# Side-chain swaps in a minibinder against an Imperialibacter blue copper protein

The target was a blue (type 1) copper domain-containing protein from an unclassified Imperialibacter.

Target sequence, possibly a single domain: MILLLTLAVLNSCSDEKKEPPPTAVGHESIGESIDPTQTDSALRNTDTYHTVVIRQMEFSPAELKVNKGDTIAWINQDITEHDITELNEEKWSSSKLPAGASWSMVVSEGADYYCSIHVVMKGKLIIE

Starting minibinder: MFENFSKEELIDRILYYTRELRKFGVKEDLEYYKKHLKNWPYEDLYNFLKLLYKEYEEKKRKQ

Here is the predicted structure of the unmutated complex.
């Protein structure tokens, strides 16, 4: 259950940026789920499947480049409930996601979105 | 910026910027925050305050 602190493992000097070590330690190469590794701190991302993590009151990544037809999954890793709501016309919404819940949709067009519960939390889907 | 603020100081600042943002039409629910912020983890308060501050600075710059 560890490794949530991988963000705190930055051991670089004050000005020199150093990429943290890979967080996926579990060896999972048997091709069971087609995913060569089940990453503990990083979620599955492919050319057509993207994950946005909701943590610390932020969408990560806040801007995501996708293609029409791709699947986007939002995973709420906060203890606070959130949602994902299209900003301009509210064309879609996940409804409330309690802690640990996830929601996915197939993207059809670019969108600005936000959490309707915490309206300054914003994200963006950019169609390529 | 807000480094080393206590949880209570973060909450006070969140409430302050929520009130200021409402003057610009940003629909932040002040009563919701007064009721629930005490239950938020420190990191959530910190990041939320940064988002509110960023929005506030943007609104002031356009004023």

All structures and binding effects described here were computed, and none was measured.

## P41F

P41F, in the binder loop preceding helix 3, was expected to reduce affinity relative to the starting sequence, which remained the working design. The swap replaced a backbone-restraining proline with a large aromatic residue. Neither sequence could be placed reliably on the target, so no contact could explain the difference.

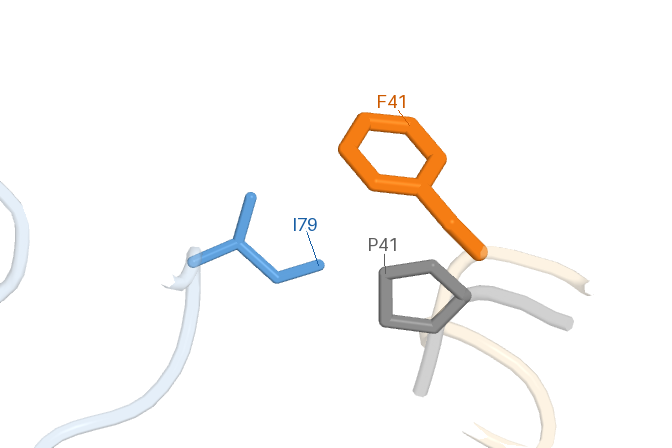
P41F near target Ile79, with the old side chain in gray, the new one in orange and the target in blue. Here and below, any dashes link polar atoms that lie close in one sampled model; a bond that most other predictions lack is treated as absent in the text.

## V26A and E43R

Predicted affinity was lower with V26A and E43R, and the pair was dropped. The first swap shortened a side chain in the loop after binder helix 1, and the second reversed a charge early in helix 3. The binding mode stayed uncertain.

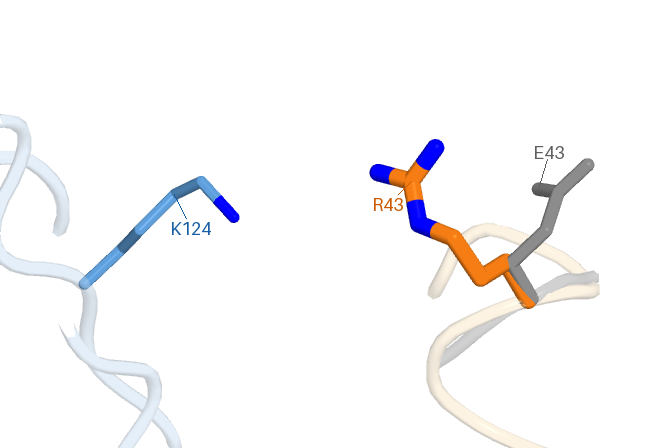
E43R and target Lys124, with the old binder overlaid on the mutant's pose.

## Y33T and E55Y

Combining Y33T in binder helix 2 with E55Y in helix 3 gave a predicted loss. One position gave up an aromatic ring, while the other acquired one in place of a carboxylate. With no dependable model of either complex, the cause was unclear, and neither swap was kept.

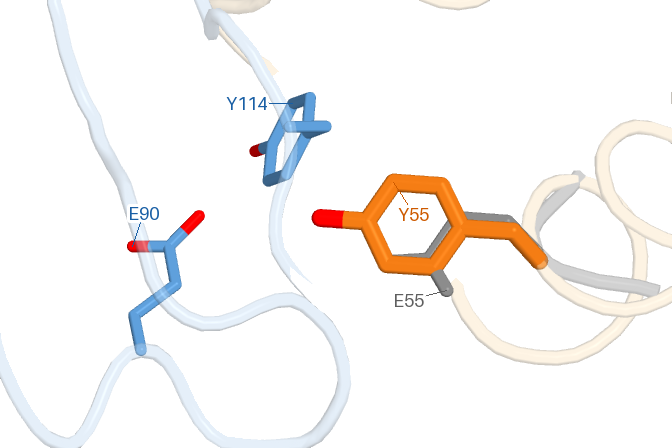
E55Y with target Glu90 and Tyr114, the old binder superposed on the mutant.

## Y33L and W40S

The Y33L and W40S mutant was predicted to weaken binding and was set aside. It removed aromatic rings from binder helix 2 and the following loop, leaving only a small polar side chain at position 40. Its placement was too uncertain to interpret.

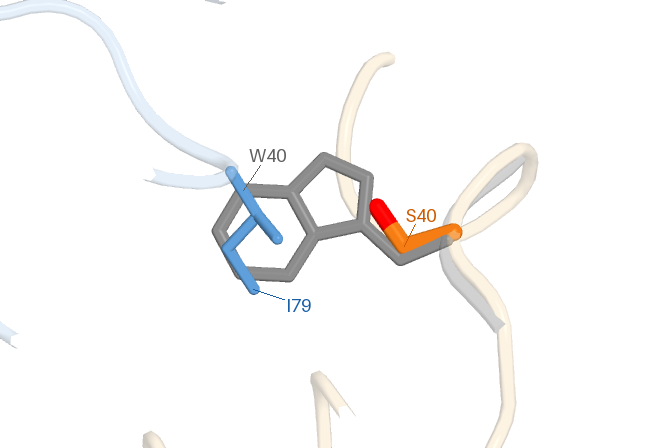
W40S beside target Ile79, with the old binder fitted to the mutant's pose.

## Y33L and W40F

Predicted affinity decreased when Y33L was paired with W40F. Phenylalanine preserved an aromatic ring in the binder loop, although a smaller one than tryptophan's. The complex was still poorly defined, and the working design was unchanged.

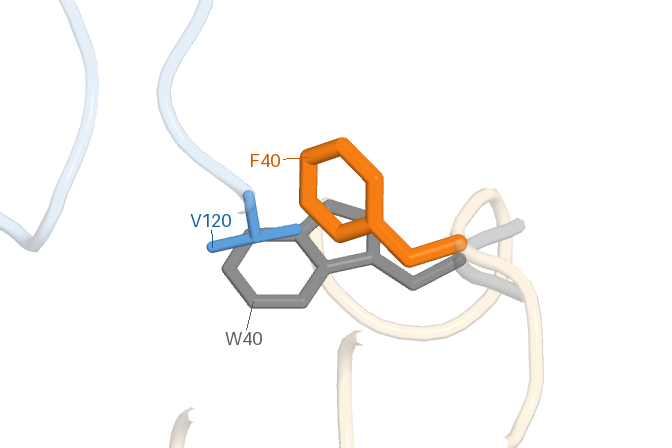
W40F and target Val120, with the old binder aligned to the mutant.

## Y32E

On its own, Y32E produced a predicted loss and was rejected. A flexible, negatively charged side chain replaced an aromatic one in binder helix 2, but no trustworthy contacts were available to account for the result.

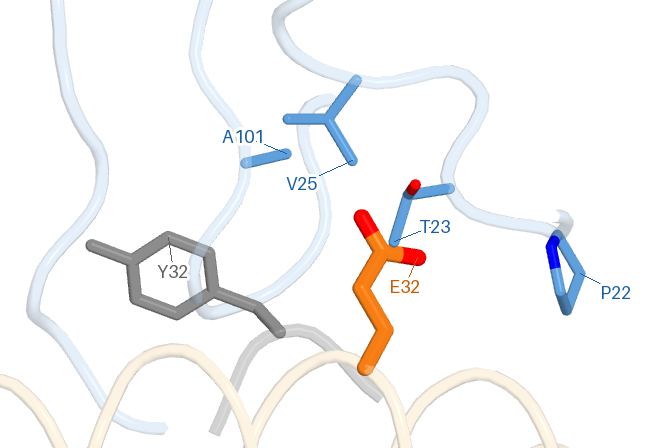
Y32E with target Pro22, Thr23, Val25 and Ala101, the old binder overlaid on the new pose.

## K27W and Y33S

Together, K27W and Y33S were expected to reduce affinity. They put a bulky indole in the binder's first loop and a small serine in helix 2, without yielding a credible binding mode. Like the earlier mutants lacking binder Tyr33, this one was discarded, though each had carried a second swap.

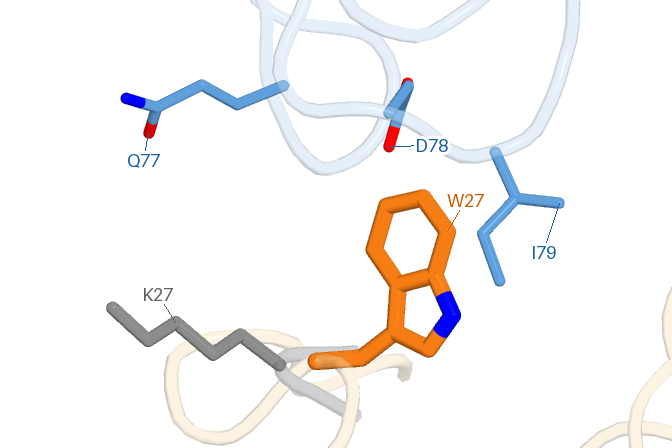
K27W near target Gln77, Asp78 and Ile79, with the old binder superposed.

## L37A and E43Q

L37A with E43Q brought a predicted gain, and the mutant became the working design. The binder now had an interpretable position on the target. Its Gln43, in helix 3, lay against target Gln56, whereas Ala37 in helix 2 made no persistent contact.

A neutral amide may have suited this polar neighbor, and the smaller alanine may have altered the binder's internal packing. The two contributions could not be separated.

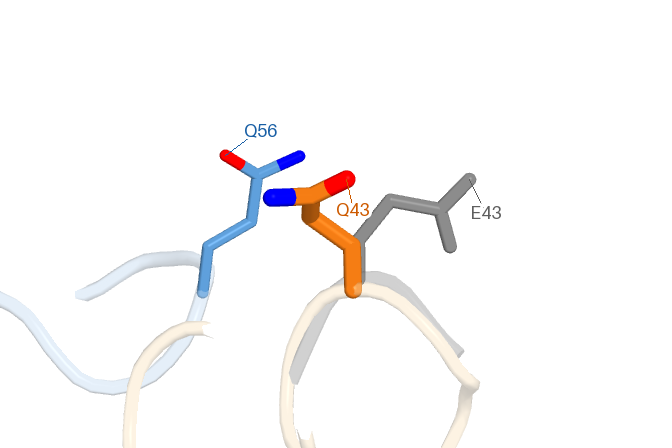
E43Q next to target Gln56.

## Y32F and P41W

A large predicted loss followed Y32F and P41W, and both were abandoned. In the working design, Tyr32 of helix 2 hydrogen-bonded to target Glu81 and leaned on target Ile117, while the loop's Pro41 rested against target Ile79. The mutant could no longer be positioned reliably.

Phenylalanine lacks the hydroxyl needed for that bond, and tryptophan is far bulkier than proline and restrains the backbone less. Either swap could have been responsible.

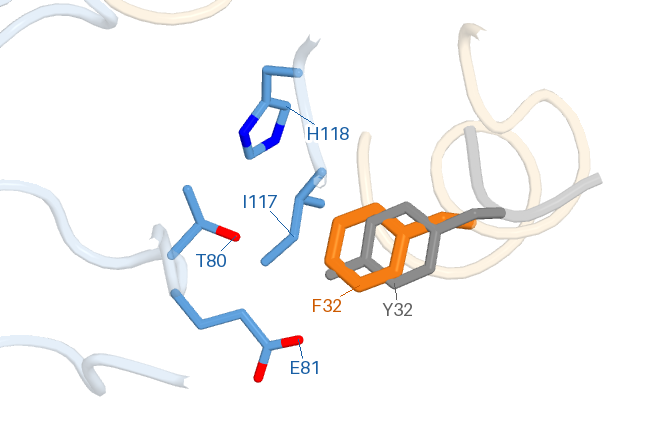
Y32F among target Thr80, Glu81, Ile117 and His118.

## L51H

L51H, in binder helix 3, was predicted to weaken binding and was not retained. Leu51 had made nonpolar contact with target Val120 and Met121. Histidine kept Val120, reached target Glu58 and hydrogen-bonded to the backbone of target Met57, but left Met121.

Elsewhere, binder Asn47 gained contact with target Glu58, while hydrogen bonds from binder Glu28 to the target Val119 backbone and from binder Tyr32 to target Glu81 disappeared. The new interactions apparently did not make up for these losses and the poorer hydrophobic match.

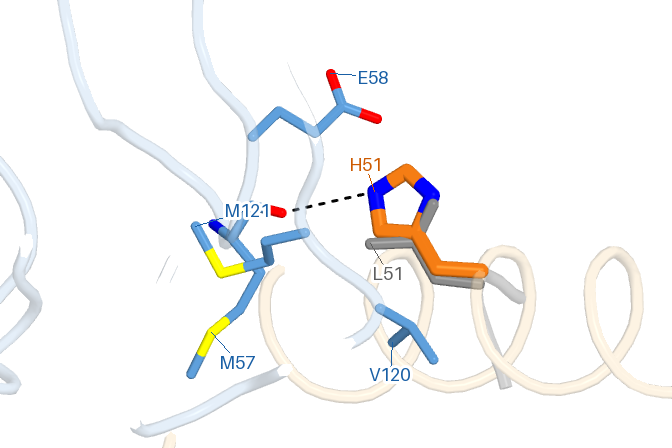
L51H with target Met57, Glu58, Val120 and Met121.

## E28D and N39H

Predicted affinity was lower for E28D with N39H, so the working design stood. Glu28, in the binder's first loop, had touched target Val119 and hydrogen-bonded to the backbone there and at target Val120. Aspartate, one methylene shorter, held no lasting contact.

Binder position 39, in helix 2, only grazed target Ile79 with either side chain. Lost reach at position 28 was therefore the likelier explanation, although that swap was not tested alone.

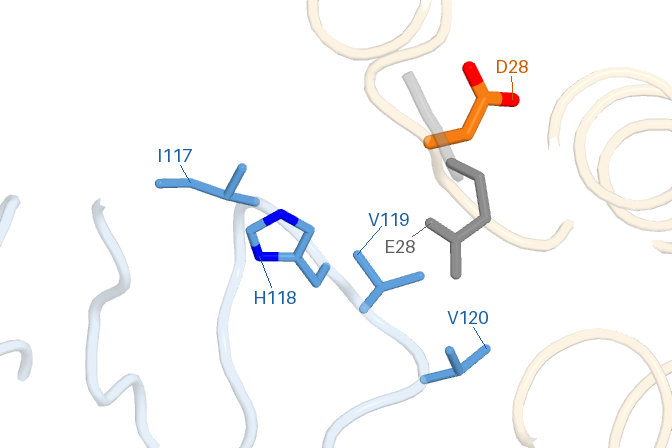
E28D opposite target Ile117, His118, Val119 and Val120.

## T18V and L52N

With T18V and L52N, predicted affinity increased substantially, and both entered the working design. Binder position 18, in helix 1, had no stable target contact before or after. In helix 3, Asn52 met target Val120 as leucine had.

The contacts did not explain the gain. Indeed, binder Glu28 lost its hydrogen bonds to the backbone of target Val119 and Val120, which showed that they were dispensable here, and binder Trp40 parted from target Thr80. An effect on the binder's own fold was possible.

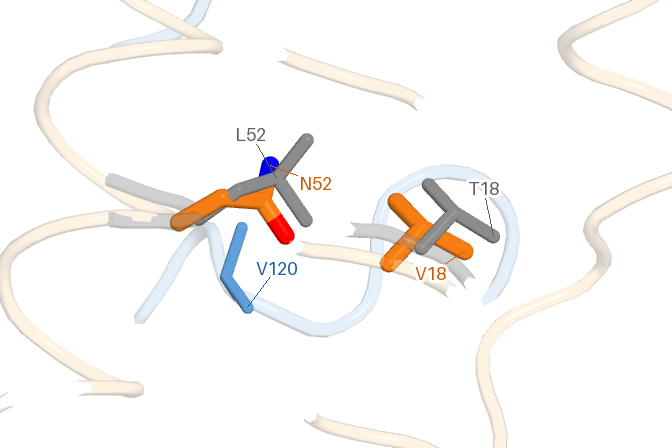
L52N and T18V, shown with target Val120.

## P41I and N47L

P41I together with N47L was expected to reduce affinity sharply, and neither was adopted. The binder's loop residue Pro41 had contacted target Ile79, and its Asn47 in helix 3 had hydrogen-bonded to the backbone of target Gln56. No convincing pose remained after the swaps.

Leucine resembles asparagine in size but cannot form that side-chain hydrogen bond. Losing the proline may also have mattered, since every mutant without it had fared worse.

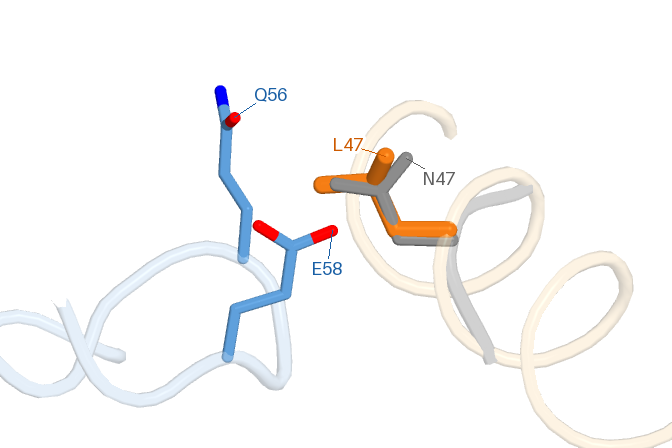
N47L with target Gln56 and Glu58, the mutant overlaid on the earlier design's pose.

## D44N

The single swap D44N gave a large predicted gain and was carried into the working design. Asp44, in binder helix 3, had fitted against target Gln56 and Met57, but its negative charge lay close to target Asp78. Asparagine preserved the fit and formed a hydrogen bond with Asp78.

The two side chains have almost the same shape, and the amide is neutral and can donate a hydrogen bond. The gain therefore probably came from turning a repulsion into an attraction.

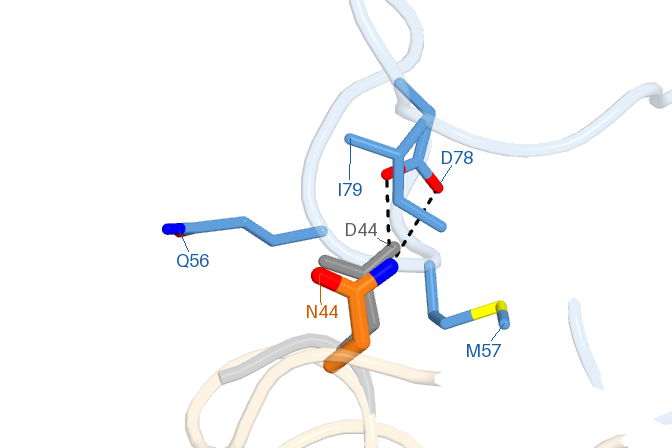
D44N surrounded by target Gln56, Met57, Asp78 and Ile79.

## L21F and F48T

Predicted affinity fell steeply with L21F and F48T, which were both rejected. Phe48 of binder helix 3 had covered target Met57, His118 and Val120, whereas threonine only brushed Met57. In helix 1, Phe21 engaged target Val120 more fully than leucine had.

Binder Tyr32 gained packing and a hydrogen bond with target His118. However, binder Tyr33 lost its bond to the target Ile117 backbone, and binder Asn52 left target Val120. Uncovering the largely hydrophobic patch beneath Phe48 was a plausible cause, though the swaps were not separated.

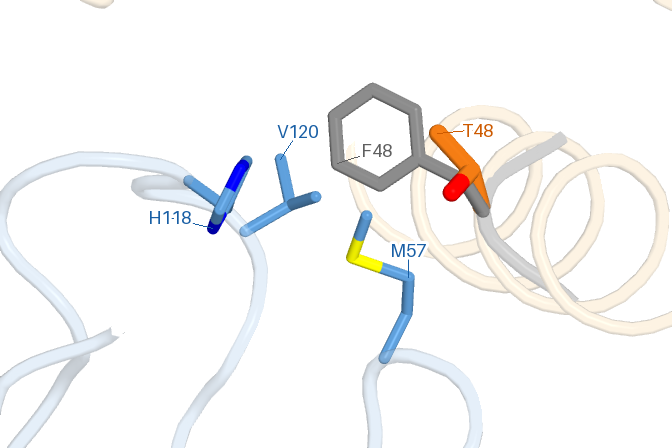
F48T facing target Met57, His118 and Val120.

## K27E and L51Y

K27E and L51Y were jointly predicted to weaken binding greatly and were not kept. Lys27 in the binder's first loop had made only glancing contact with target Val119, while Leu51 in helix 3 sat against target Val120 and Met121. The mutant's placement was unreliable.

As with L51H, a ring bearing a polar group may have fitted this site less well than leucine. The charge reversal at position 27 could also have contributed.

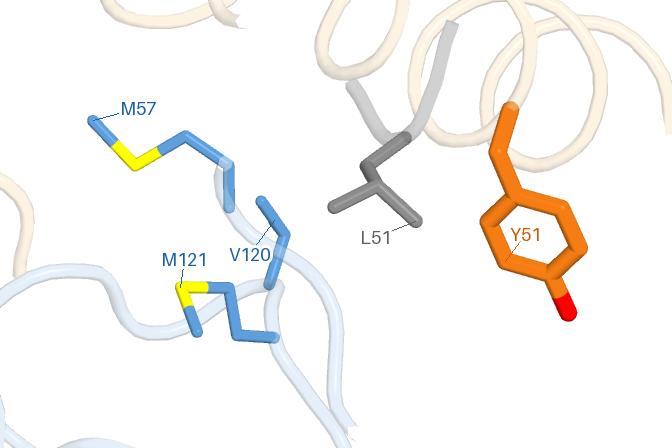
L51Y with target Met57, Val120 and Met121, the mutant superposed on the earlier design's pose.

## W40Y

For W40Y, predicted affinity was much lower, and the working design kept its tryptophan. From the binder's second loop, Trp40 had lain against target Met57 and His118. Tyrosine merely skimmed target Ile79 and Thr80, and the binder shifted.

Binder Tyr32 now touched and hydrogen-bonded to target Glu81, but binder Tyr33 lost its bond to the target Ile117 backbone and binder Asn47 left target Glu58. The broad indole seemed to anchor the pose in a way a smaller side chain could not, consistent with the earlier paired serine and phenylalanine swaps.

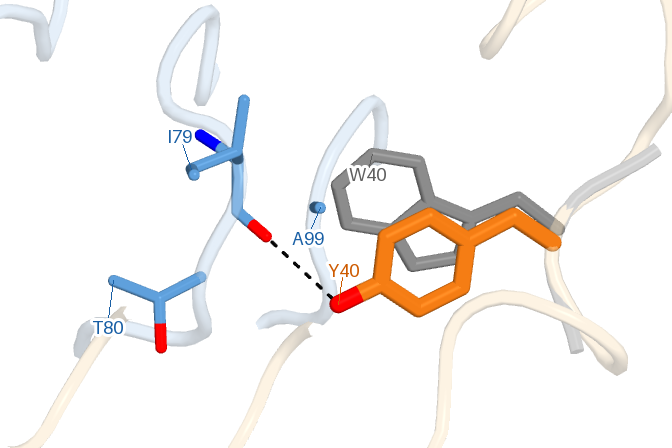
W40Y near target Ile79, Thr80 and Ala99, with the old binder overlaid on the new pose.

## E28V and Q43Y

The E28V and Q43Y mutant showed a large predicted loss and was discarded. Glu28 in the binder's first loop had still contacted target Val119, and Gln43 in helix 3 had contacted target Gln56. Afterward, the binding mode could not be resolved.

Valine, like aspartate, may have been too short at position 28, or tyrosine too bulky at position 43. The pairing left both possibilities open.

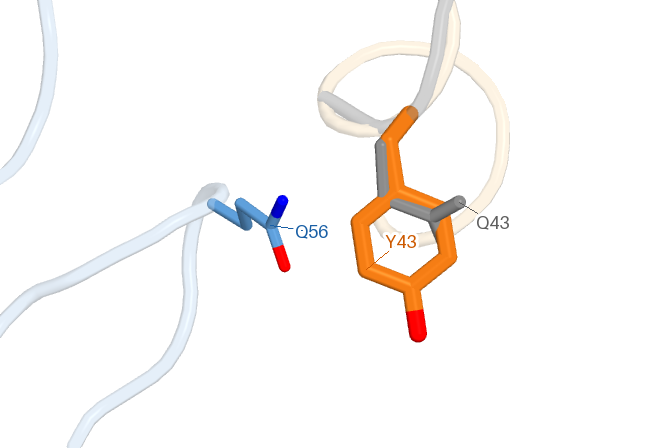
Q43Y beside target Gln56, with the mutant fitted to the earlier design's pose.

## The resulting design and the target's preferences

The best design carried T18V, L37A, E43Q, D44N and L52N. Its predicted affinity was much higher than that of the starting sequence, and its interface was modelled with confidence.

Final minibinder: MFENFSKEELIDRILYYVRELRKFGVKEDLEYYKKHAKNWPYQNLYNFLKLNYKEYEEKKRKQ

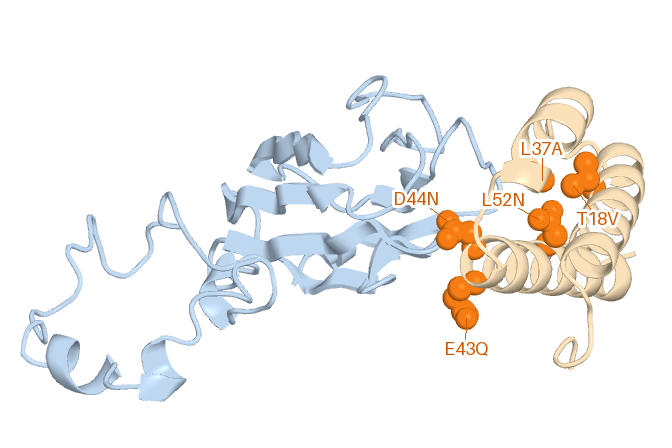
The final complex, with the target in pale blue, the binder in pale orange and side chains that differ from the start as orange spheres.

The predictions favored hydrophobic coverage of target Met57 and the stretch from His118 to Met121. The binder supplied it with the large aromatics Trp40 and Phe48 and the aliphatic Leu51. Around these, binder Pro41 met target Ile79, the long Glu28 reached target Val119, and Tyr32 and Tyr33 engaged target Ile117 through packing and a backbone hydrogen bond, respectively.

Near target Gln56 and Asp78, the predictions favored neutral amides at binder positions 43, 44 and 47, with the clearest evidence for Asn44. Farther along helix 3, binder Asn52 and Glu55 bordered target Val120, and Glu55 formed a salt bridge with target Lys122.

The predictions argued most directly against a negative charge beside target Asp78, a smaller ring at binder position 40 and a polar ring at position 51. Mutants that shortened binder residues 28 or 48, or replaced Pro41 or Asn47, were also disfavored, although that evidence came mostly from paired swaps.